The target was a BON domain-containing protein from Burkholderiaceae, and the sequence used may represent just one domain of it. Its binding site spanned strands, a helical stretch and a loop, and was rich in arginine.

Target sequence: MTTENDMERIAVSANYEAVQYGKTVTGHVEFVARVADGSQGYDLTTRAQRAVARRLRVRVADVKILGVMSS

The starting binder was a nanobody (VHH): EVQLVESGGGVVQPGGSLRLSCAASGFTFSSYSMSWVRQAPGKGPEWVSSIDGEDDDLYYADSVKGRFTISRDNSKNTLYLQMNSLRPEDTALYYCAREDKDTPYTLDKSSQGTLVTVSS

Here is the predicted structure of the unmutated complex.
Amino acid sequence: MTTENDMERIAVSANYEAVQYGKTVTGHVEFVARVADGSQGYDLTTRAQRAVARRLRVRVADVKILGVMSS
Amino acid sequence: EVQLVESGGGVVQPGGSLRLSCAASGFTFSSYSMSWVRQAPGKGPEWVSSIDGEDDDLYYADSVKGRFTISRDNSKNTLYLQMNSLRPEDTALYYCAREDKDTPYTLDKSSQGTLVTVSS
């Protein structure tokens, strides 16, 4: 079973649609996620929303993740 | 009182390396997202890298991806930026910043900055 000592980092990419200054923008974000090995509980969509919000300096609520890929 | 004090800047040749440190005090360091920002002469601030306070996810600007590594040591309340394969365009004032817990990339405290010069 996976333990906290089995934490690893994976590359994640996501396509998004967001509202920035009243305009809809689309794009792509990449980040490195820290996850438990074999865990099904990590929510990459929420983490991608935060990544986009950080990059665009917008609210998380203004971000829609269209798709997530991880390696 | 919240304080962020950075160090490690200097002059290096292209291809060289530097490690920046940012010592934090006055808040629960491990629970905040932290960022490195740089400002080149005559330019506006440019976000460089962040580490997320909730999940420790790492984020990098495309211009530094693969060359810079952000990390932190919560037992020492210290944020780090390992900068490798430095280029002249990396020349800038580098500062660390704390992000607001509820609004990503809203910087509510920042350091004064340490100068990094990459020159032949």
């Amino acid at each position: 079973m996976t333990t906290e000592n089995d934490m690893e980092r994976i590359a994640v990419s996501a396509n998004y649609e967001a509202v920035q200054y009243g305009k809809t923008v689309t794009g792509h974000v990449e980040f490195v996620a820290r996850v438990a090995d074999g865990s099904q509980g990590y929510d990459l969509t929420t983490r991608a929303q935060r990544a986009v919000a950080r990059r665009l300096r917008v609210r998380v609520a203004d971000v829609k993740i269209l798709g997530v890929m991880s390696s | 009182e919240v304080q962020l004090v950075e160090s490690g800047g200097g002059v290096v040749q292209p291809g060289g390396s530097l490690r920046l440190s940012c010592a934090a005090s006055g808040f629960t360091f491990s629970s905040y997202s932290m960022s490195w920002v740089r400002q080149a002469p005559g330019k506006g601030p440019e976000w460089v890298s962040s580490i997320d306070g909730e999940d420790d996810d790492l984020y990098y600007a495309d211009s530094v991806k693969g060359r810079f590594t952000i990390s932190r040591d919560n037992s020492k309340n210290t944020l780090y930026l390992q900068m490798n394969s430095l280029r002249p365009e990396d020349t800038a004032l580098y500062y660390c910043a704390r992000e607001d817990k509820d609004t990503p990339y809203t910087l509510d405290k920042s350091s004064q900055g340490t100068l990094v010069t990459v020159s032949s």

All structures and binding effects described here were predicted by computation, and none should be taken as an experimental result. Numbering runs sequentially along each chain rather than by an antibody scheme.

At the start, binder Asp52, Glu54, Asp55, Asp56, Asp57 and Glu99 formed salt bridges with target arginines, while binder Leu58 paired its backbone with that of target Val32. Each variant was made from the best design so far, called the template, and compared with it.

S33I/D57S changed two polar binder residues. Ser33 had hydrogen-bonded to target Arg54, while Asp57 had rested on target Phe31 and Ala33, bonded to the Arg34 backbone and formed a salt bridge with Arg47. Predicted affinity decreased. No reliable pose emerged, but isoleucine lacks a hydroxyl and serine lacks a charge, so either mutation could have removed a useful interaction.

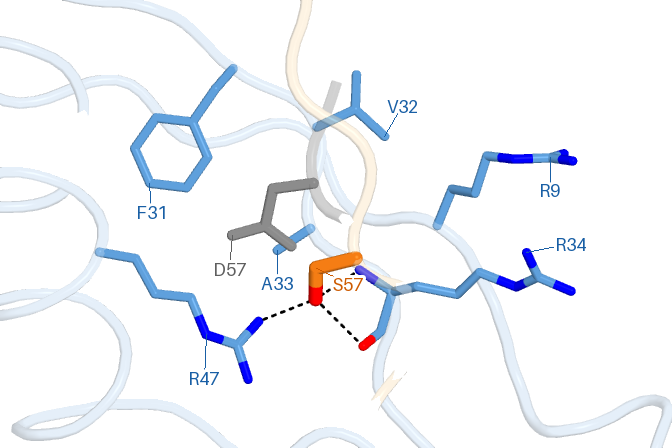
D57S near target Phe31, Ala33, Arg34 and Arg47, with the old side chain gray, the new one orange and target residues blue. Here and below, any dashes link polar atoms that lie close in one sampled model; the text counts only contacts that most of the models share.

In L58I/T103D, binder Leu58 had touched target Arg9 and Val32, whereas Thr103 had no consistent partner. Computed binding was essentially unchanged, and the template stayed. Ile58 kept the backbone bond but lost the packing. Asp103 reached the target loop, forming a salt bridge with Arg59 and a hydrogen bond to the Val60 backbone. A gain at one position may have offset a loss at the other.

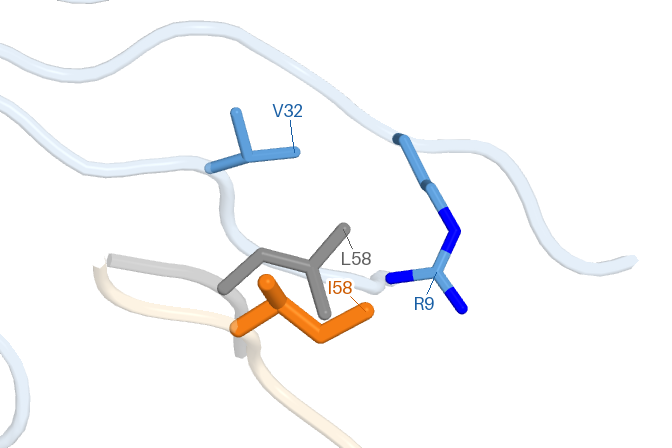
L58I beside target Arg9 and Val32.

G53A/D56G altered binder Gly53, which made no lasting contact, and Asp56, which had a salt bridge to target Arg34 and a backbone hydrogen bond to Arg9. The variant scored below the template. Its placement was uncertain, though moving a glycine could have changed the shapes available to this binder loop.

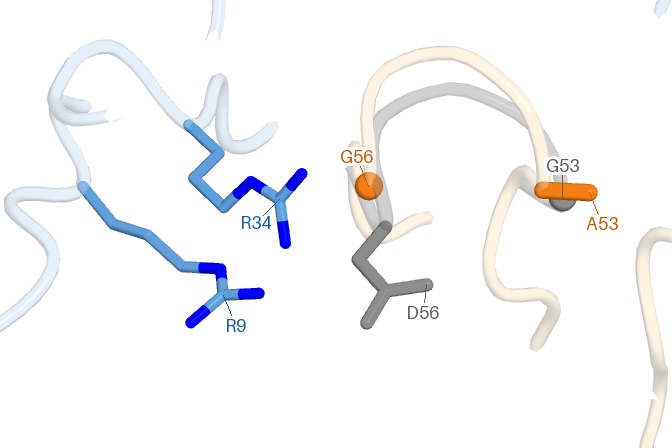
D56G and G53A with target Arg9 and Arg34.

S33T/D57E returned to the binder serine that bonded to target Arg54 and the aspartate lying among target Phe31, Ala33, Arg34 and Arg47. Predicted affinity decreased sharply, and the complex could not be modelled with confidence. Both mutations preserved the functional group while adding a carbon, suggesting that fit mattered at one or both positions.

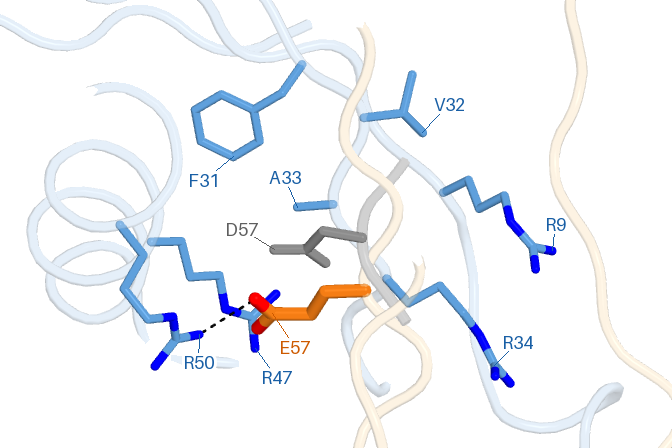
D57E among target Phe31, Ala33, Arg34, Arg47 and Arg50.

D57M/P104E replaced that same aspartate along with binder Pro104, which had leaned on target Arg54. The pair was predicted to diminish binding and gave no dependable pose. Methionine cannot form a salt bridge, and losing proline may have loosened its loop. All three variants lacking Asp57 had lost ground, although each carried a second mutation.

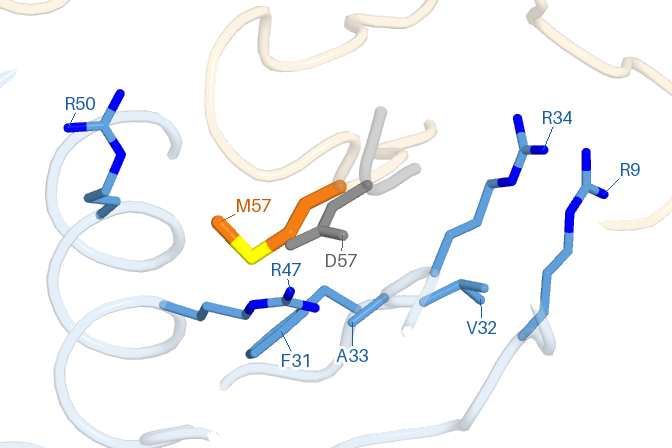
D57M with target Phe31, Ala33, Arg34 and Arg47 nearby.

D52E/D56G/Y59H involved three binder contacts: Asp52 with target Arg50 and Arg54, Asp56 with target Arg9 and Arg34, and Tyr59 with target Phe31, Ala51 and Arg54. Predicted affinity increased, and this variant became the template. Glu52 kept both salt bridges, His59 kept the tyrosine's neighbours, and Gly56 only grazed the target. Binder Asp57 gained a salt bridge to target Arg50. A longer acid and a smaller ring may have suited the helix better. D56G had also appeared in a losing variant, so its own contribution remained unclear.

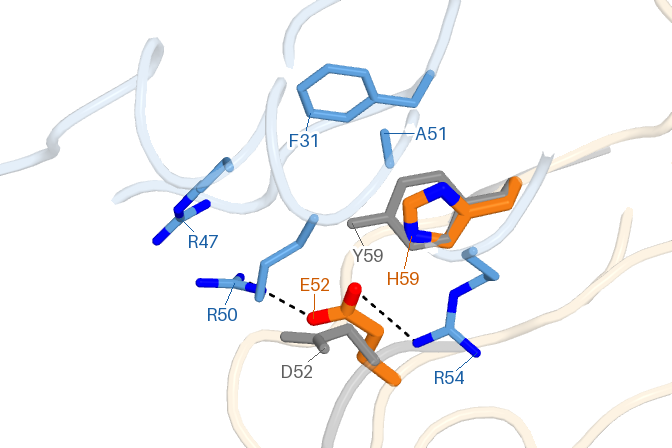
Y59H and D52E facing target Phe31, Arg47, Arg50, Ala51 and Arg54.

E54D/E99D shortened two binder acids. Glu54 by now only brushed target Arg34, and Glu99 paired with target Arg54. Computed binding went down. Yet Asp99 retained its salt bridge and Asp54 gained one with target Arg50, so the contacts did not explain the decline.

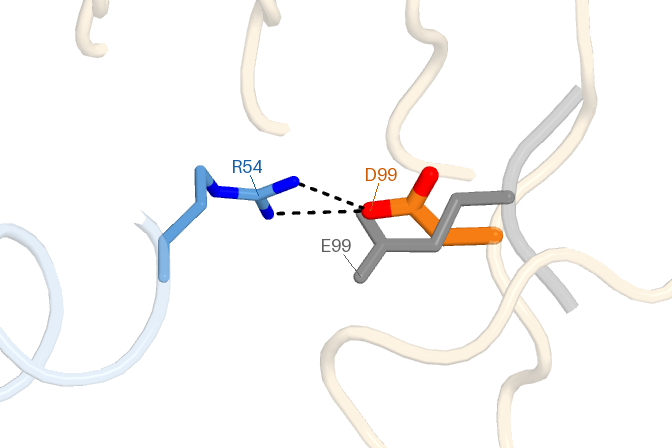
E99D next to target Arg54.

T103D/Y105Q changed binder Thr103, still without a regular partner, and Tyr105, which had lain against target Ala53 and Arg54 and bonded through its backbone to Arg57. This variant scored far above the template and replaced it. Asp103 now touched target Arg59, and Gln105 settled against target Arg57 and Val58. Elsewhere, binder Ser50 gained a hydrogen bond to target Arg54, and binder Glu99 a salt bridge to target Arg50, which lost its bridges to binder Asp55 and Asp57. The slimmer glutamine may have let this segment sit closer to the target loop. T103D had brought no net gain alongside L58I, hinting at a role for Y105Q or the combination.

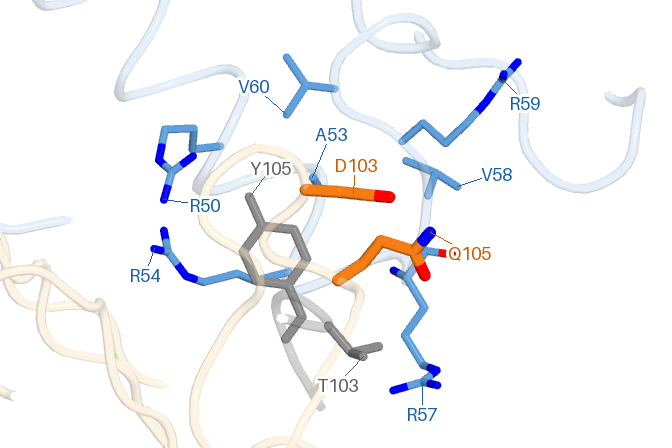
Y105Q and T103D with target Ala53, Arg54 and Arg57 through Val60.

D55G/H59Y/Q105Y removed binder Asp55, then paired with target Arg47, and restored two tyrosines. His59 had touched target Phe31 and Ala51 and hydrogen-bonded to Arg54, while Gln105 had contacted target Arg57 and Val58. Predicted affinity was much lower. Both tyrosines still packed against the target, but the salt bridge at binder position 55 and the hydrogen bond at 59 disappeared. Ring packing apparently did not make up for the lost polar contacts.

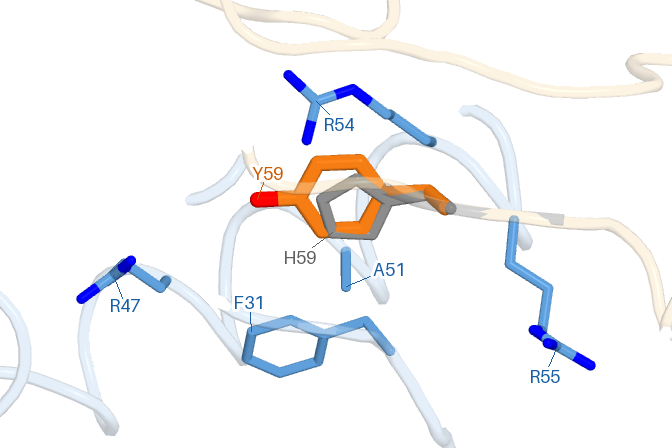
H59Y surrounded by target Phe31, Arg47, Ala51, Arg54 and Arg55.

In D102G/L107Y, binder Asp102 had only skimmed target Arg50 and Val60, and Leu107 had made no stable contact. Computed binding went up, and both mutations were carried forward. Gly102 remained marginal, while Tyr107 lay against target Arg57 and hydrogen-bonded to it. Tyrosine offers arginine both a flat ring and a hydroxyl, a plausible source of the gain, although glycine may also have relaxed the binder loop.

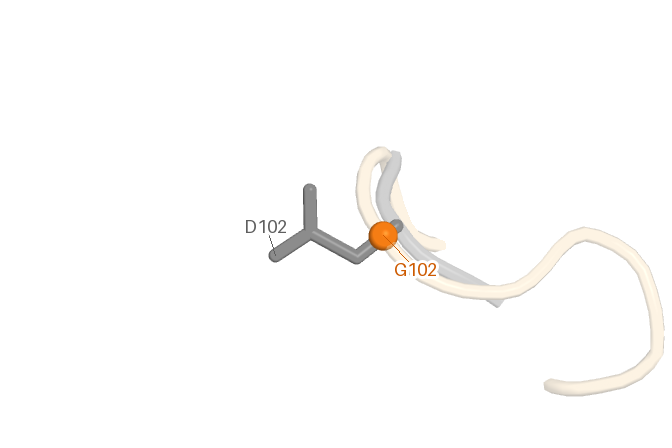
D102G, with no target residue near enough to be drawn.

D55F/Q105Y introduced two aromatic rings. In the new template, binder Asp55 formed salt bridges with target Arg9 and Arg34, and Gln105 ran along target Arg57, Val58 and Arg59. The variant scored below the template. Phe55 rested on target Arg47, and Tyr105 kept the glutamine's contacts, making the lost salt bridges the most visible candidate for the cost.

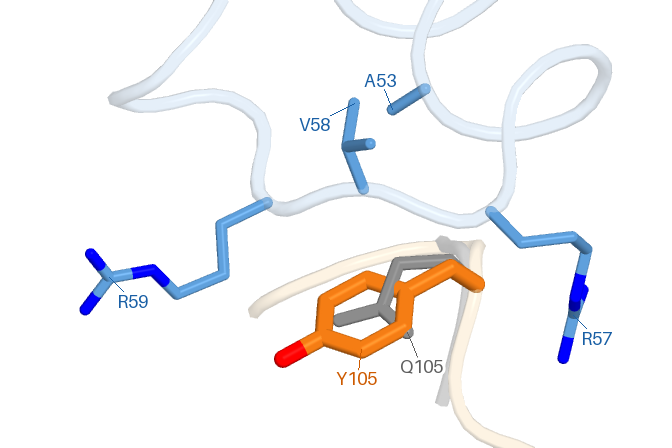
Q105Y alongside target Ala53, Arg57, Val58 and Arg59.

G56K/D57N/Q105D changed the charge at three binder positions. Gly56 had bonded through its backbone to target Arg9, Asp57 had held its place by target Phe31, Ala33, Arg34 and Arg47, and Gln105 had lined the target loop. Predicted affinity decreased greatly, with no trustworthy pose. Adding a lysine and neutralising an acid near several arginines probably weakened the electrostatic match, though Asp105 could also have contributed.

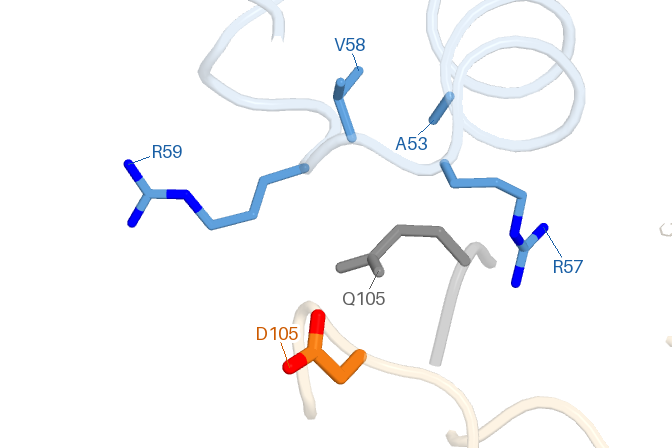
Q105D laid onto the template's pose, near target Ala53, Arg57, Val58 and Arg59.

H59V/Y107D replaced two binder rings: His59, which touched target Phe31, Ala51 and Arg54, and Tyr107, which engaged target Arg57. The mutations were predicted to diminish binding severely, and the new contacts could not be established. Each ring had supplied both packing and a hydrogen bond, a combination the smaller replacements were unlikely to reproduce.

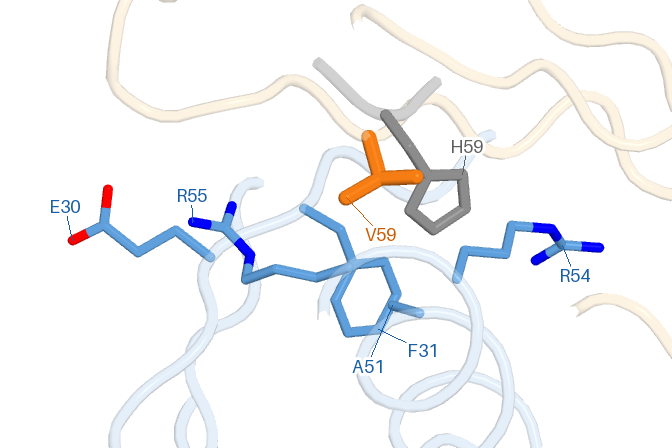
H59V near target Glu30, Phe31, Ala51, Arg54 and Arg55.

S50M/L58V altered binder Ser50, hydrogen-bonded to target Arg54, and Leu58, which touched target Arg9 and paired with the Val32 backbone. Computed binding went down steeply, and the binding geometry was unresolved. Methionine may have crowded the arginine while removing its hydrogen bond. Valine, branched near the backbone like the earlier isoleucine, may also have lost packing.

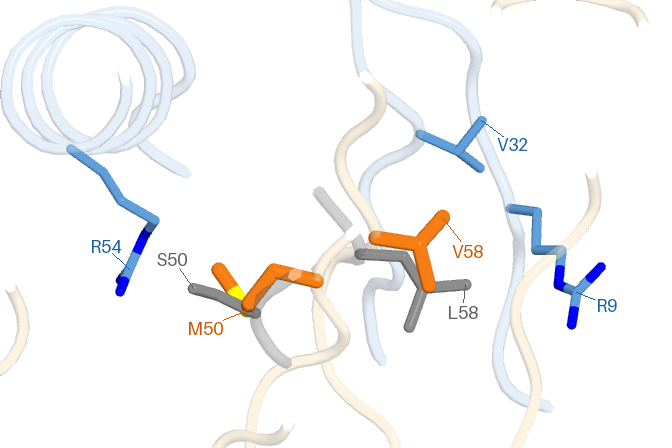
L58V and S50M with target Arg9, Val32 and Arg54.

In E52D/D103R/Q105Y, binder Glu52 had bridged target Arg50 and Arg54, Asp103 had contacted target Arg59 and the Val60 backbone, and Gln105 had followed target Arg57 through Arg59. The variant scored far below the template. Asp52 reached only target Arg54, binder Arg103 found no steady partner, and Tyr105 shifted toward target Ala53 and Arg54. Charge repulsion may have disengaged position 103 from the target loop. Aspartate at 52 had reached both arginines in the starting design, so its length alone was an incomplete explanation.

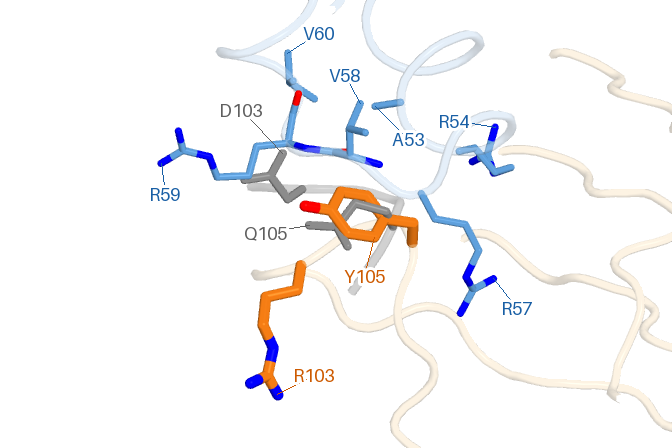
Q105Y and D103R opposite target Ala53, Arg54 and Arg57 through Val60.

S33Y/D55Y/H59W enlarged three binder side chains. Ser33 had made glancing contact with target Arg50 and Arg54, Asp55 had paired with target Arg9 and Arg34, and His59 had sat against target Phe31, Ala51 and Arg54. Predicted affinity was far lower, and no convincing pose was found. Excess bulk near the helix and the loss of an acid were both plausible causes.

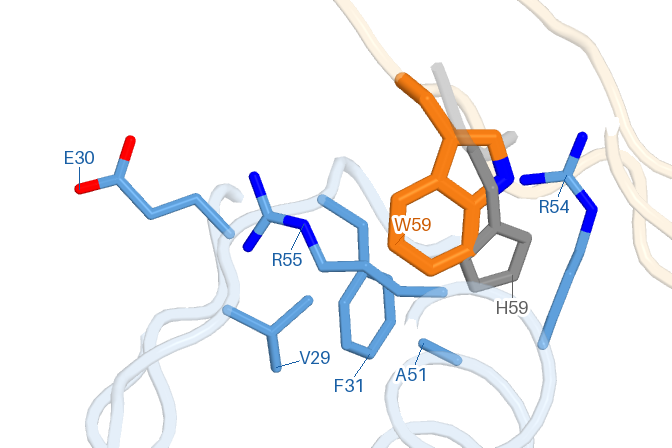
H59W among target Val29, Glu30, Phe31, Ala51, Arg54 and Arg55.

H59Y/Q105Y restored the two original tyrosines while leaving binder Asp55 intact. His59 had hydrogen-bonded to target Arg54 besides packing there and on Phe31 and Ala51, and Gln105 had lined the target loop. Computed binding went down substantially. The tyrosines kept the same neighbours, but the hydrogen bond at binder position 59 vanished, and binder Asp57 lost contact with target Phe31. The double reversion was thus costly even without D55G, perhaps because the larger rings disturbed the fit, though their separate shares were unknown.

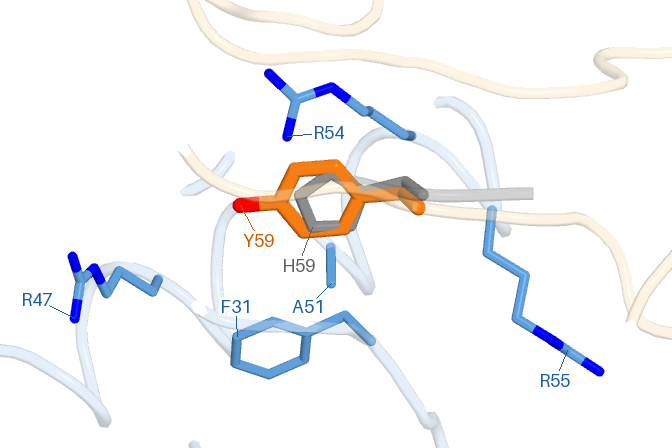
H59Y beside target Phe31, Arg47, Ala51, Arg54 and Arg55.

The best design overall carried D52E/D56G/Y59H/D102G/T103D/Y105Q/L107Y. Its predicted affinity was far higher than that of the starting nanobody, and its interface was modelled with confidence.

Final sequence: EVQLVESGGGVVQPGGSLRLSCAASGFTFSSYSMSWVRQAPGKGPEWVSSIEGEDGDLHYADSVKGRFTISRDNSKNTLYLQMNSLRPEDTALYYCAREDKGDPQTYDKSSQGTLVTVSS

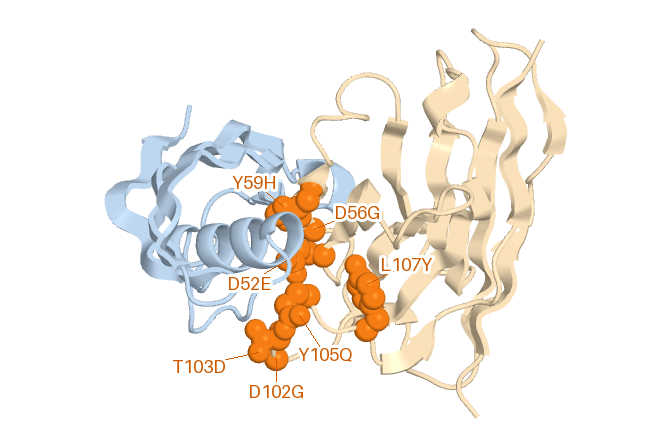
The whole final complex, with the target pale blue, the binder pale orange and side chains that differ from the start as orange spheres.

Taken together, the predictions favored a binder that met this target's arginines with well-placed acids: Glu52 for target Arg50 and Arg54, Glu99 for Arg54, Asp55 for Arg9 and Arg34, and Asp57 for Arg47. Around target Arg54, they favored compact hydrogen-bonding side chains, binder Ser50 and His59. Along the strand, the best design retained binder Leu58 paired with target Val32 and binder Lys65 paired with target Glu30. At the target loop, the preferred binder combination was a flexible Gly102, an acidic Asp103, Pro104 for packing, a neutral polar Gln105 and an aromatic Tyr107 against target Arg57.

The predictions disfavored variants that replaced binder Asp55 or Asp57, added positive charge at 56 or 103, enlarged 33 or 50, exchanged His59 for valine or a larger ring, or returned 105 to tyrosine. Because mutations always came in groups, these preferences were firmer for combinations than for single residues. An extra acid or salt bridge did not guarantee higher predicted affinity, which appeared to require a suitable side-chain size and shape as well.